# Designing a minibinder against bacterial HU

The surface covered by this binder runs from a largely nonpolar patch of helices and phenylalanine-bearing strands out along an arm rich in arginine and lysine. It belongs to a bacterial HU family DNA-binding protein. The binder has 65 residues arranged in two helices.

Target sequence: MNKSELIQTLANKAKMTKADAARAVEALFGVSGGIIATALRKGDRVQITGFGTFETKKRKARTGRNPRTGKEIQIRATTTPSFRAGKGLKDAVKR

Starting binder sequence: SISEELLLILALLAAETFSEFYKELYKEAAKGGDDDDDETLKEIMEDAEETAKEFKEVEEAFENS

Backbone model:
């Protein structure tokens, strides 16, 4: 199921128009300026009891060695998005 | 219950969104233009796979319901 189909399903279940559902989804999950993306760029966690936690995984900059050339390389610090499912969501999927 | 259905829909939307997050993150890291960044790209892909596993059971349950 793709994003457009999920938005239509949400609209049907929540009894709203597809346009309204799309706006809500973009406000929450929009990659550029959605609530989740904005919080994660600040290094904040978004914890939703019963659903799960959106957070970041951070790795510090470090040095490594290219195994083919033997040259020392610089490995940049990275920050990646991460999600951990909560008990409520896990229970819902088992039914 | 509508609450459980909405949780599943929300989780599937989150899964789709995280796929897009990782795609953009991968593109930006690759734009750095250096082969020396291969380790960074590998770390992004590993994190994407780990997160995809968190959503996998939700996707399967929704398709079977």

All structures and changes in binding described here are computed predictions, not measurements. Each step applies mutations to the incumbent, the best binder so far, and is judged against it.

## The nonpolar patch and its charged borders

Q: Step 1 mutates glutamate 4 to aspartate, glutamate 43 to asparagine, glutamate 50 to tyrosine and phenylalanine 55 to leucine. What happens?

A: Predicted affinity decreases, so the starting design stays. Binder positions 4, 43 and 50 lose their salt bridges to target Arg95, Arg62 and Lys57, respectively. Target Arg59 gains a hydrogen bond from binder Asn43 and a salt bridge from binder Glu46, but these apparently do not compensate.

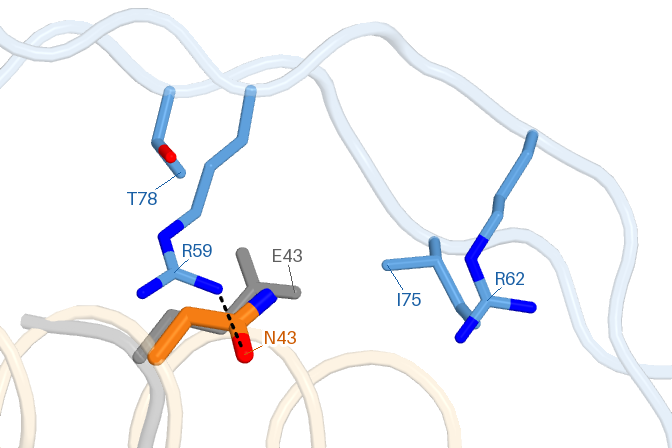
Glutamate 43 to asparagine near target Arg59 and Arg62, with the old side chain gray, the new one orange and target residues blue. Only one of the repeated predictions is pictured each time, with dashes for its possible hydrogen bonds; some don't hold up in repeat predictions, and the text doesn't count them.

Q: What follows in step 2 from leucine 8 to valine and phenylalanine 55 to valine?

A: The variant is far less likely to bind, by the model, and is dropped. In the incumbent, Leu8 rests on target Val93 and Phe55 on target Phe83. Valine may be too short to reach these partners, though no reliable bound structure emerges to show it.

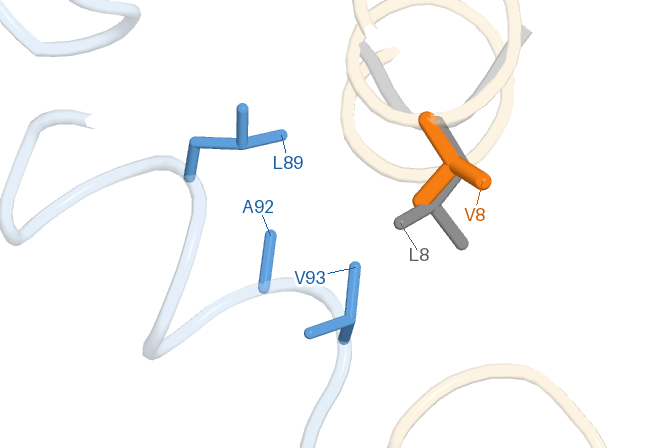
Leucine 8 to valine beside target Leu89, Ala92 and Val93.

Q: Step 3 combines leucine 12 to phenylalanine, phenylalanine 21 to tryptophan and tyrosine 22 to arginine. How does it fare?

A: Predicted affinity falls, and the incumbent remains. Binder Phe12 still meets target Leu6, and Trp21 extends to target Ile36 and Leu40. However, binder Tyr22 lies against target Pro81 and hydrogen-bonds to its backbone, whereas arginine finds no lasting partner. That loss may outweigh the added packing.

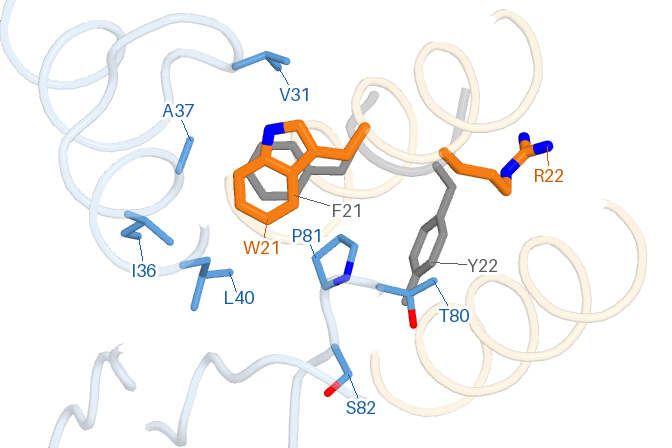
Phenylalanine 21 to tryptophan and tyrosine 22 to arginine near target Ile36, Leu40 and Pro81.

Q: In step 4, what comes of leucine 13 to phenylalanine and alanine 14 to leucine?

A: Binding becomes less likely in the model, and neither mutation is kept. Binder Phe13 adds target Lys3 to its neighbors, and Leu14 adds target Phe51. Meanwhile, binder Glu4 and Leu8 part from target Arg95 and Val93, suggesting that bulk in mid-helix unsettles the fit farther along.

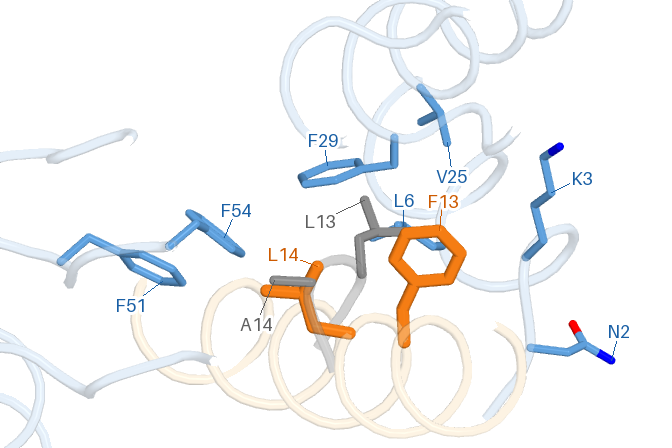
Leucine 13 to phenylalanine and alanine 14 to leucine among target Lys3, Phe29, Phe51 and Phe54.

Q: Step 5 changes leucine 6 to tryptophan and alanine 11 to tryptophan. What is the effect?

A: Computed affinity decreases, leaving the incumbent in place. Binder Trp6 spreads over target Leu10, Lys13 and Ala14, where leucine makes only glancing contact. Binder Trp11 meets the same target Phe51 and Leu89 as alanine does, while binder Ala14 leaves target Phe29. Crowding is a plausible cause.

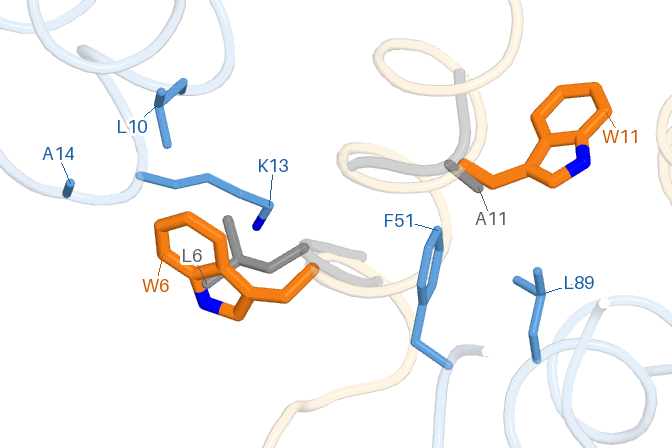
Alanine 11 to tryptophan and leucine 6 to tryptophan with target Leu10, Lys13, Phe51 and Leu89.

Q: How does step 6, glutamate 16 to leucine with phenylalanine 55 to valine, compare?

A: It is less likely to bind, by the model, and is set aside. Binder Leu16 keeps target Lys3 and gains target Asn2 and Leu6, but Val55 loses its hold on target Phe83. Together with step 2, this suggests that position 55 needs more reach than valine offers.

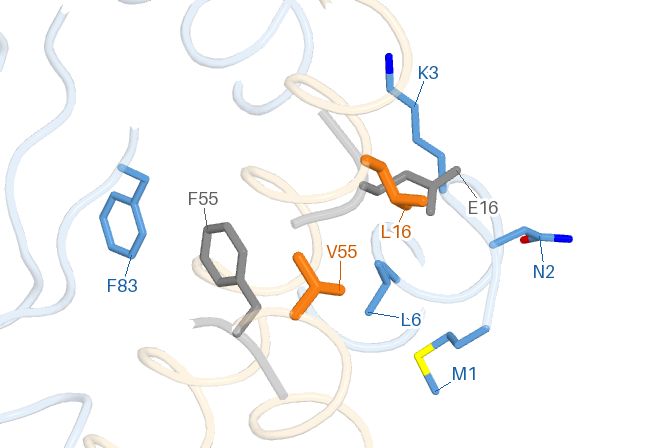
Glutamate 16 to leucine and phenylalanine 55 to valine with target Asn2, Lys3, Leu6 and Phe83.

## The target's first helix and the basic arm

Q: Step 7 brings isoleucine 9 to alanine, alanine 11 to glycine, leucine 12 to isoleucine and threonine 51 to asparagine. What results?

A: Predicted affinity drops sharply, and the variant, which cannot be placed reliably, is discarded. The incumbent's Ile9 covers target Thr9, Leu10 and Lys13, and its Ala11 sits against target Phe51 and Leu89. Trimming them removes nonpolar surface, and glycine may also loosen the helix.

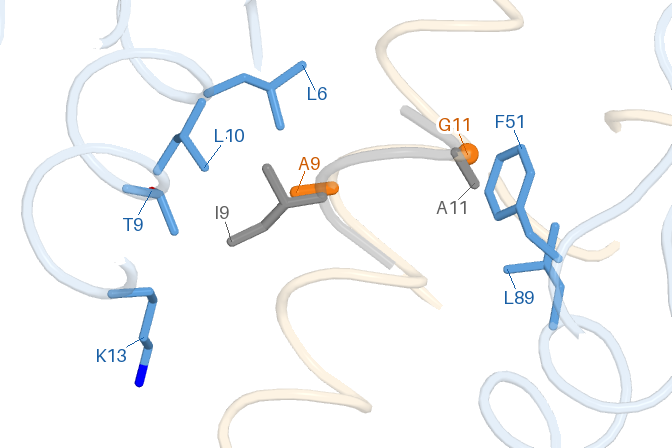
Isoleucine 9 to alanine and alanine 11 to glycine near target Thr9, Leu10, Phe51 and Leu89.

Q: What do isoleucine 2 to asparagine and leucine 6 to isoleucine do in step 8?

A: Predicted affinity increases, making this the new incumbent. Binder Ile2 has no stable partner, but Asn2 hydrogen-bonds to the backbone of target Lys13. Binder Ile6 settles against that same lysine, which leucine only grazes. Together they may secure this end of the helix.

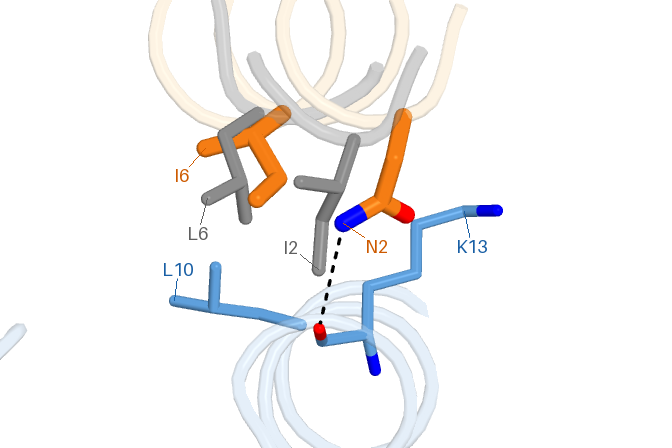
Leucine 6 to isoleucine and isoleucine 2 to asparagine beside target Leu10 and Lys13.

Q: Step 9 mutates asparagine 2 to methionine and glutamate 43 to aspartate. Where does that lead?

A: Predicted affinity is essentially unchanged, and the incumbent stays. Binder Met2 gives up the hydrogen bond to target Lys13. Binder Asp43 loses a hydrogen bond to target Thr78, but forms a salt bridge with target Arg59 as well as Arg62. The effects may cancel, or each may be small.

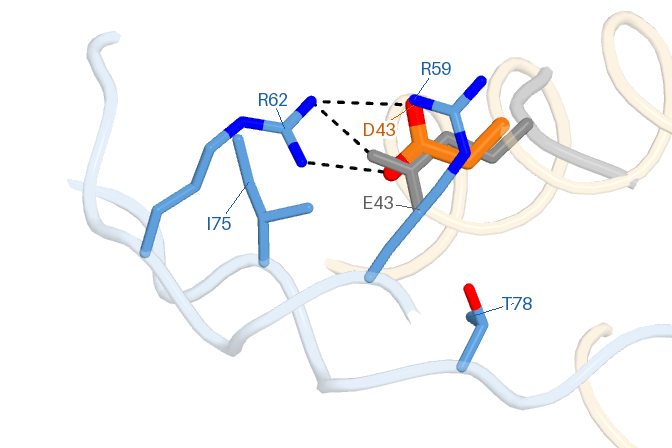
Glutamate 43 to aspartate near target Arg59, Arg62 and Thr78.

Q: Step 10 joins glutamate 16 to methionine, phenylalanine 21 to methionine, glutamate 43 to asparagine and phenylalanine 62 to tyrosine in one design. How does it do?

A: It is more likely to bind, by the model, and all four mutations carry forward. Binder Met16 lies along target Asn2, Lys3 and Leu6, where the incumbent's glutamate holds nothing steadily. Binder Met21 keeps target Ala37 and Pro81 but leaves Val31, Asn43 trades bonds to target Arg62 and Thr78 for a hydrogen bond to Arg59, and Tyr62 keeps phenylalanine's partners. The new packing at position 16 may help, though it is not tested alone.

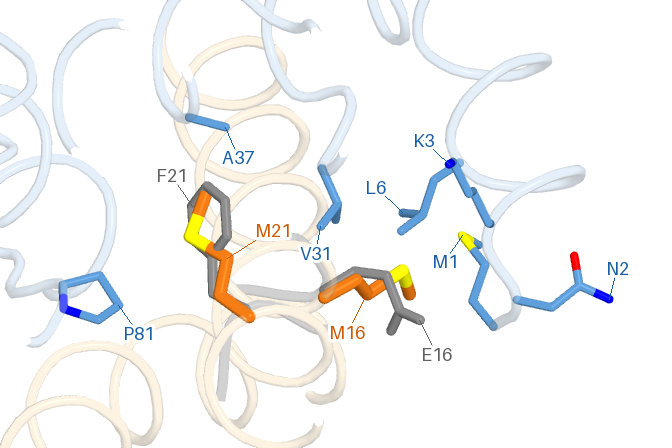
Phenylalanine 21 to methionine and glutamate 16 to methionine with target Lys3, Leu6, Ala37 and Pro81.

Q: What happens in step 11, with asparagine 2 to aspartate, isoleucine 9 to alanine, phenylalanine 18 to histidine and valine 58 to leucine?

A: Modelled affinity decreases greatly, so none is kept. The incumbent's Phe18 nestles among target Phe54, Pro81, Ser82 and Phe83, a mostly nonpolar site that probably suits histidine poorly. Binder Ile9 is also shortened again. Without a trustworthy bound structure, these explanations remain tentative.

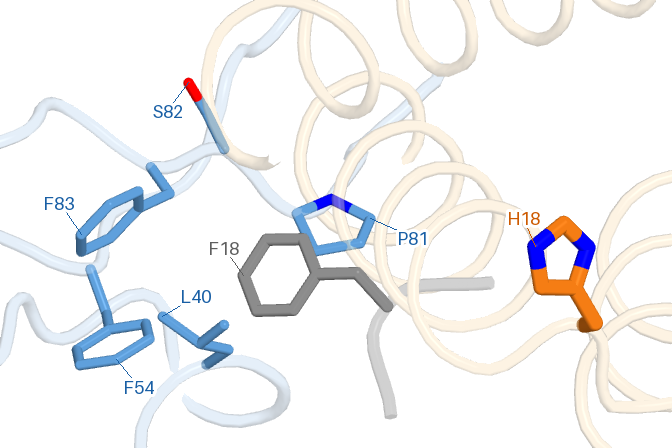
Phenylalanine 18 to histidine, overlaid on the earlier design's pose, among target Phe54, Pro81 and Phe83.

Q: Step 12 pairs isoleucine 6 to asparagine with alanine 11 to tryptophan. What is the outcome?

A: The model finds binding much less likely, and the incumbent holds. Binder Asn6 swaps packing against target Leu10 and Lys13 for a hydrogen bond to that lysine, and binder Asn2 loses its own bond there. Binder Trp11 again reaches no new partners. Lost packing and excess bulk may both contribute.

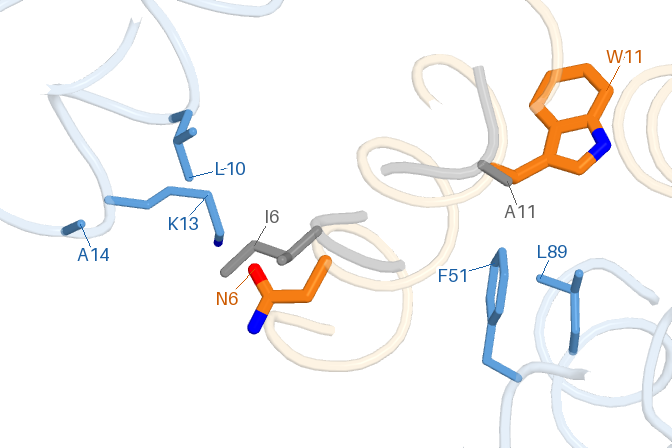
Alanine 11 to tryptophan and isoleucine 6 to asparagine near target Leu10, Lys13, Phe51 and Leu89.

## The strands of the arm

Q: Step 13 changes leucine 25 to phenylalanine, isoleucine 44 to lysine and glutamate 50 to leucine. How does the design respond?

A: Predicted affinity falls steeply, no dependable complex emerges, and the variant is dropped. In the incumbent, Leu25 touches target Thr80 and Pro81, Ile44 touches target Thr78, and Glu50 pairs with target Lys57. Removing an acid and adding a lysine probably makes a poorer match for the positively charged arm.

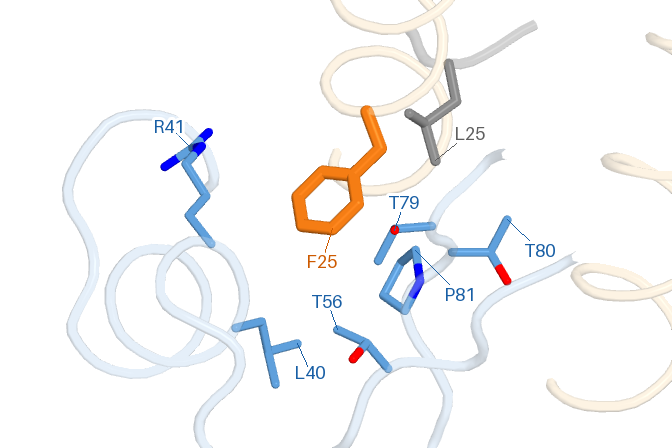
Leucine 25 to phenylalanine beside target Thr79, Thr80 and Pro81.

Q: What about step 14: leucine 25 to histidine, alanine 29 to asparagine, aspartate 47 to glutamate and glutamate 54 to lysine?

A: This design is far less likely to bind, by the model, and is not adopted. Binder His25 exchanges packing on target Thr80 and Pro81 for a hydrogen bond to the backbone of target Thr79. Position 29 loses its backbone bond to target Arg76, and Glu47 loses aspartate's bonds to target Arg59 and Thr80. Binder Lys54 bonds to the backbone of target Phe83, but brings positive charge to a basic protein. No single cause is isolated.

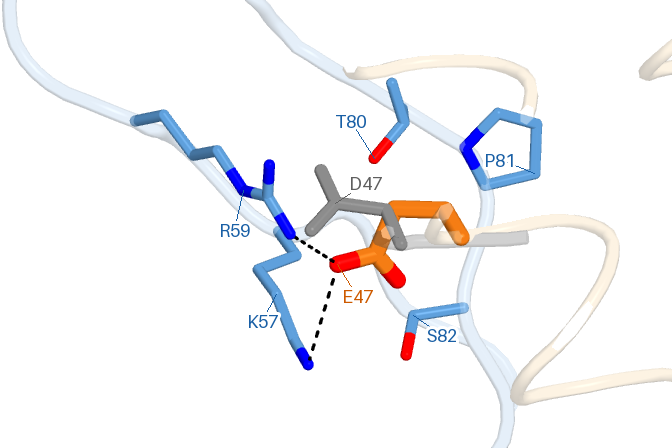
Aspartate 47 to glutamate near target Lys57, Arg59 and Thr80.

Q: Step 15 mutates leucine 8 to isoleucine and aspartate 47 to isoleucine. What does the model give?

A: Predicted affinity stays about level, so the incumbent remains. Binder Ile8 keeps target Ala92 and Val93. Binder Ile47 gives up salt bridges to target Lys57 and Arg59, yet lies against them and target Thr80. Packing along their long side chains may stand in for charge pairing here.

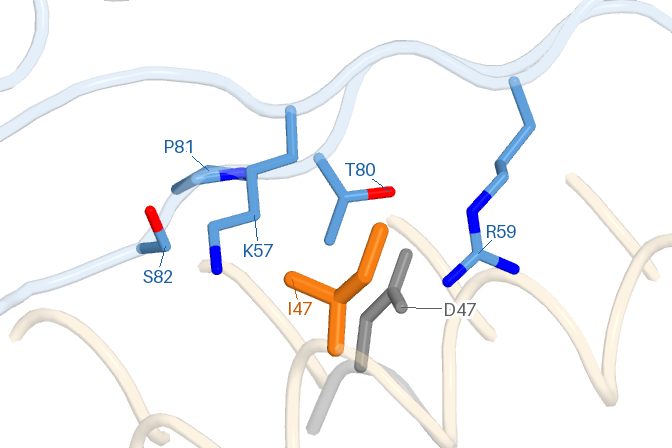
Aspartate 47 to isoleucine near target Lys57, Arg59 and Thr80.

## The base of the arm and the target's C-terminal helix

Q: In step 16, what comes of glutamate 24 to valine, glutamate 50 to tyrosine and valine 58 to tryptophan?

A: A large decrease in predicted affinity rules them out. The incumbent's Val58 fits against target Leu89 and Val93, where tryptophan may be too big, and tyrosine cannot reproduce Glu50's salt bridge to target Lys57. Binder Glu24 only brushes target Val31. The variant's placement is too uncertain to settle the cause.

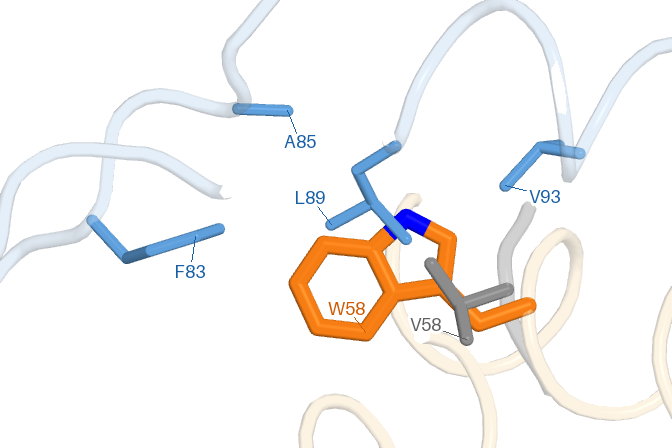
Valine 58 to tryptophan among target Phe83, Leu89 and Val93.

Q: Step 17 makes leucine 12 to valine, threonine 51 to methionine and valine 58 to isoleucine. What follows?

A: Predicted affinity rises, and this becomes the incumbent. Binder Met51 replaces threonine's hydrogen bond to the backbone of target Pro81 with packing against target Ser82 and Phe83. Binder Val12 touches target Met1 as well as Leu6, while Ile58 keeps target Leu89 and Val93. A closer nonpolar fit may explain the gain, which belongs to the set as a whole.

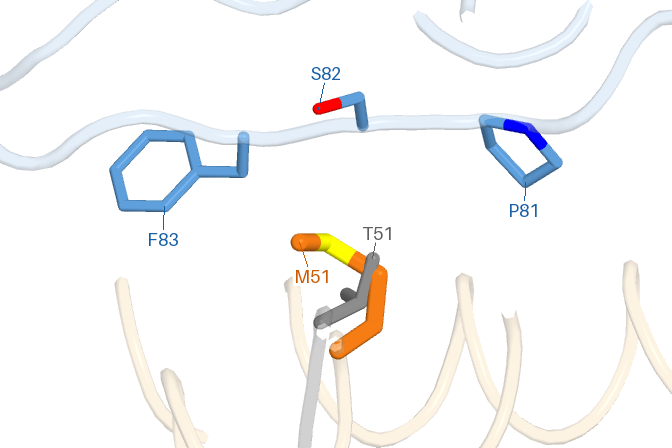
Threonine 51 to methionine beside target Pro81, Ser82 and Phe83.

Q: How does step 18 turn out, with methionine 21 to isoleucine, aspartate 35 to lysine, asparagine 43 to tryptophan and methionine 51 to isoleucine?

A: Binding is much less likely in the model, and the incumbent stays. Binder Ile51 no longer reaches target Phe83, Ile21 trades target Ala37 for Val31, and Trp43 gains target Ile75 but loses the hydrogen bond to Arg59. Position 35 has no lasting contact either way, though its reversed charge could matter at a distance.

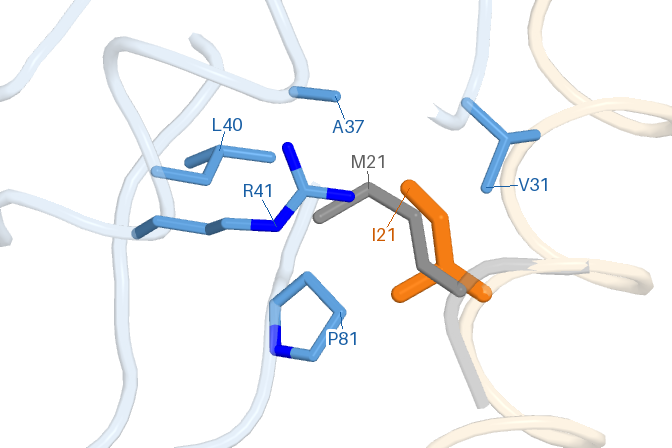
Methionine 21 to isoleucine among target Val31, Ala37 and Pro81.

Q: Step 19 changes methionine 21 to proline, tyrosine 22 to phenylalanine and glutamate 24 to glutamine. What is the result?

A: Predicted affinity decreases sharply, and the variant is discarded with no convincing bound arrangement. Proline probably distorts the helix where Met21 meets target Ala37 and Pro81. Phenylalanine also lacks the hydroxyl with which binder Tyr22 can bond to the backbone of target Pro81.

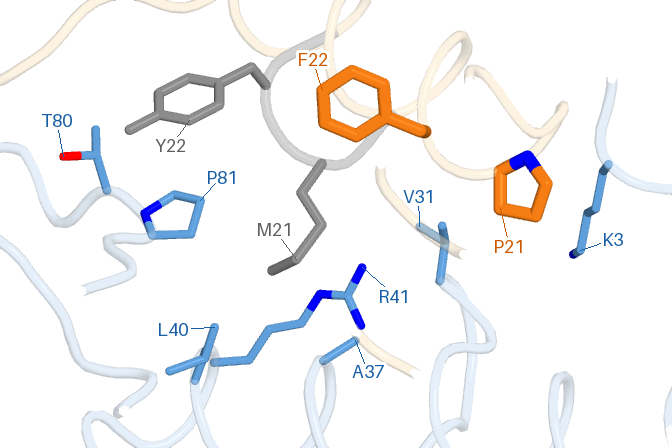
Methionine 21 to proline and tyrosine 22 to phenylalanine, overlaid on the earlier design's pose, near target Ala37, Thr80 and Pro81.

## The whole interface

The best design comes from step 17 and retains the mutations of steps 8 and 10. Its predicted affinity is far above that of the start, and its interface is modelled with confidence.

Final binder sequence: SNSEEILLILAVLAAMTFSEMYKELYKEAAKGGDDDDDETLKNIMEDAEEMAKEFKEIEEAYENS

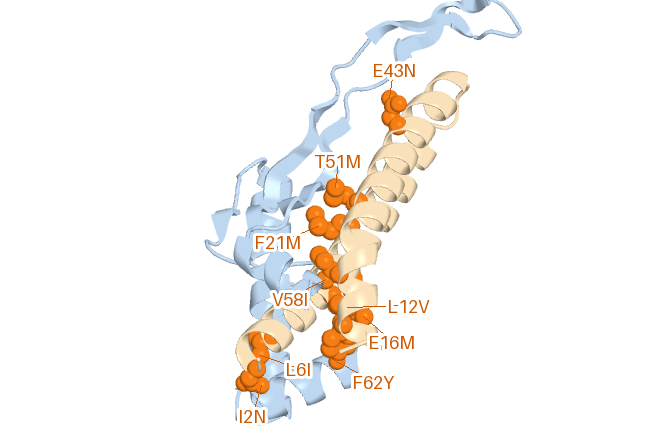
The final complex, with the target pale blue, the binder pale orange and side chains that differ from the start as orange spheres.

The predictions favor a continuous nonpolar face on the binder's first helix, although every preference is inferred from grouped mutations. Binder Ile6, Ile9, Leu13 and Met16 line the target's first helix, while small alanines at 11 and 14 fit against target phenylalanines. Binder Phe18, Met21 and Tyr22 surround target Pro81, with Leu25 alongside. On the second helix, they favor long or aromatic side chains at 51 and 55 to reach target Phe83, and a medium aliphatic one at 58.

Along the basic arm, the predictions favor acidic or hydrogen-bonding partners such as binder Glu50 and Asn43, though position 47 appears to tolerate isoleucine. They argue against bulk at 11, 13, 14 or 58, shortening 9 or 55, adding lysines near the arm, and putting glycine or proline in the first helix's binding face.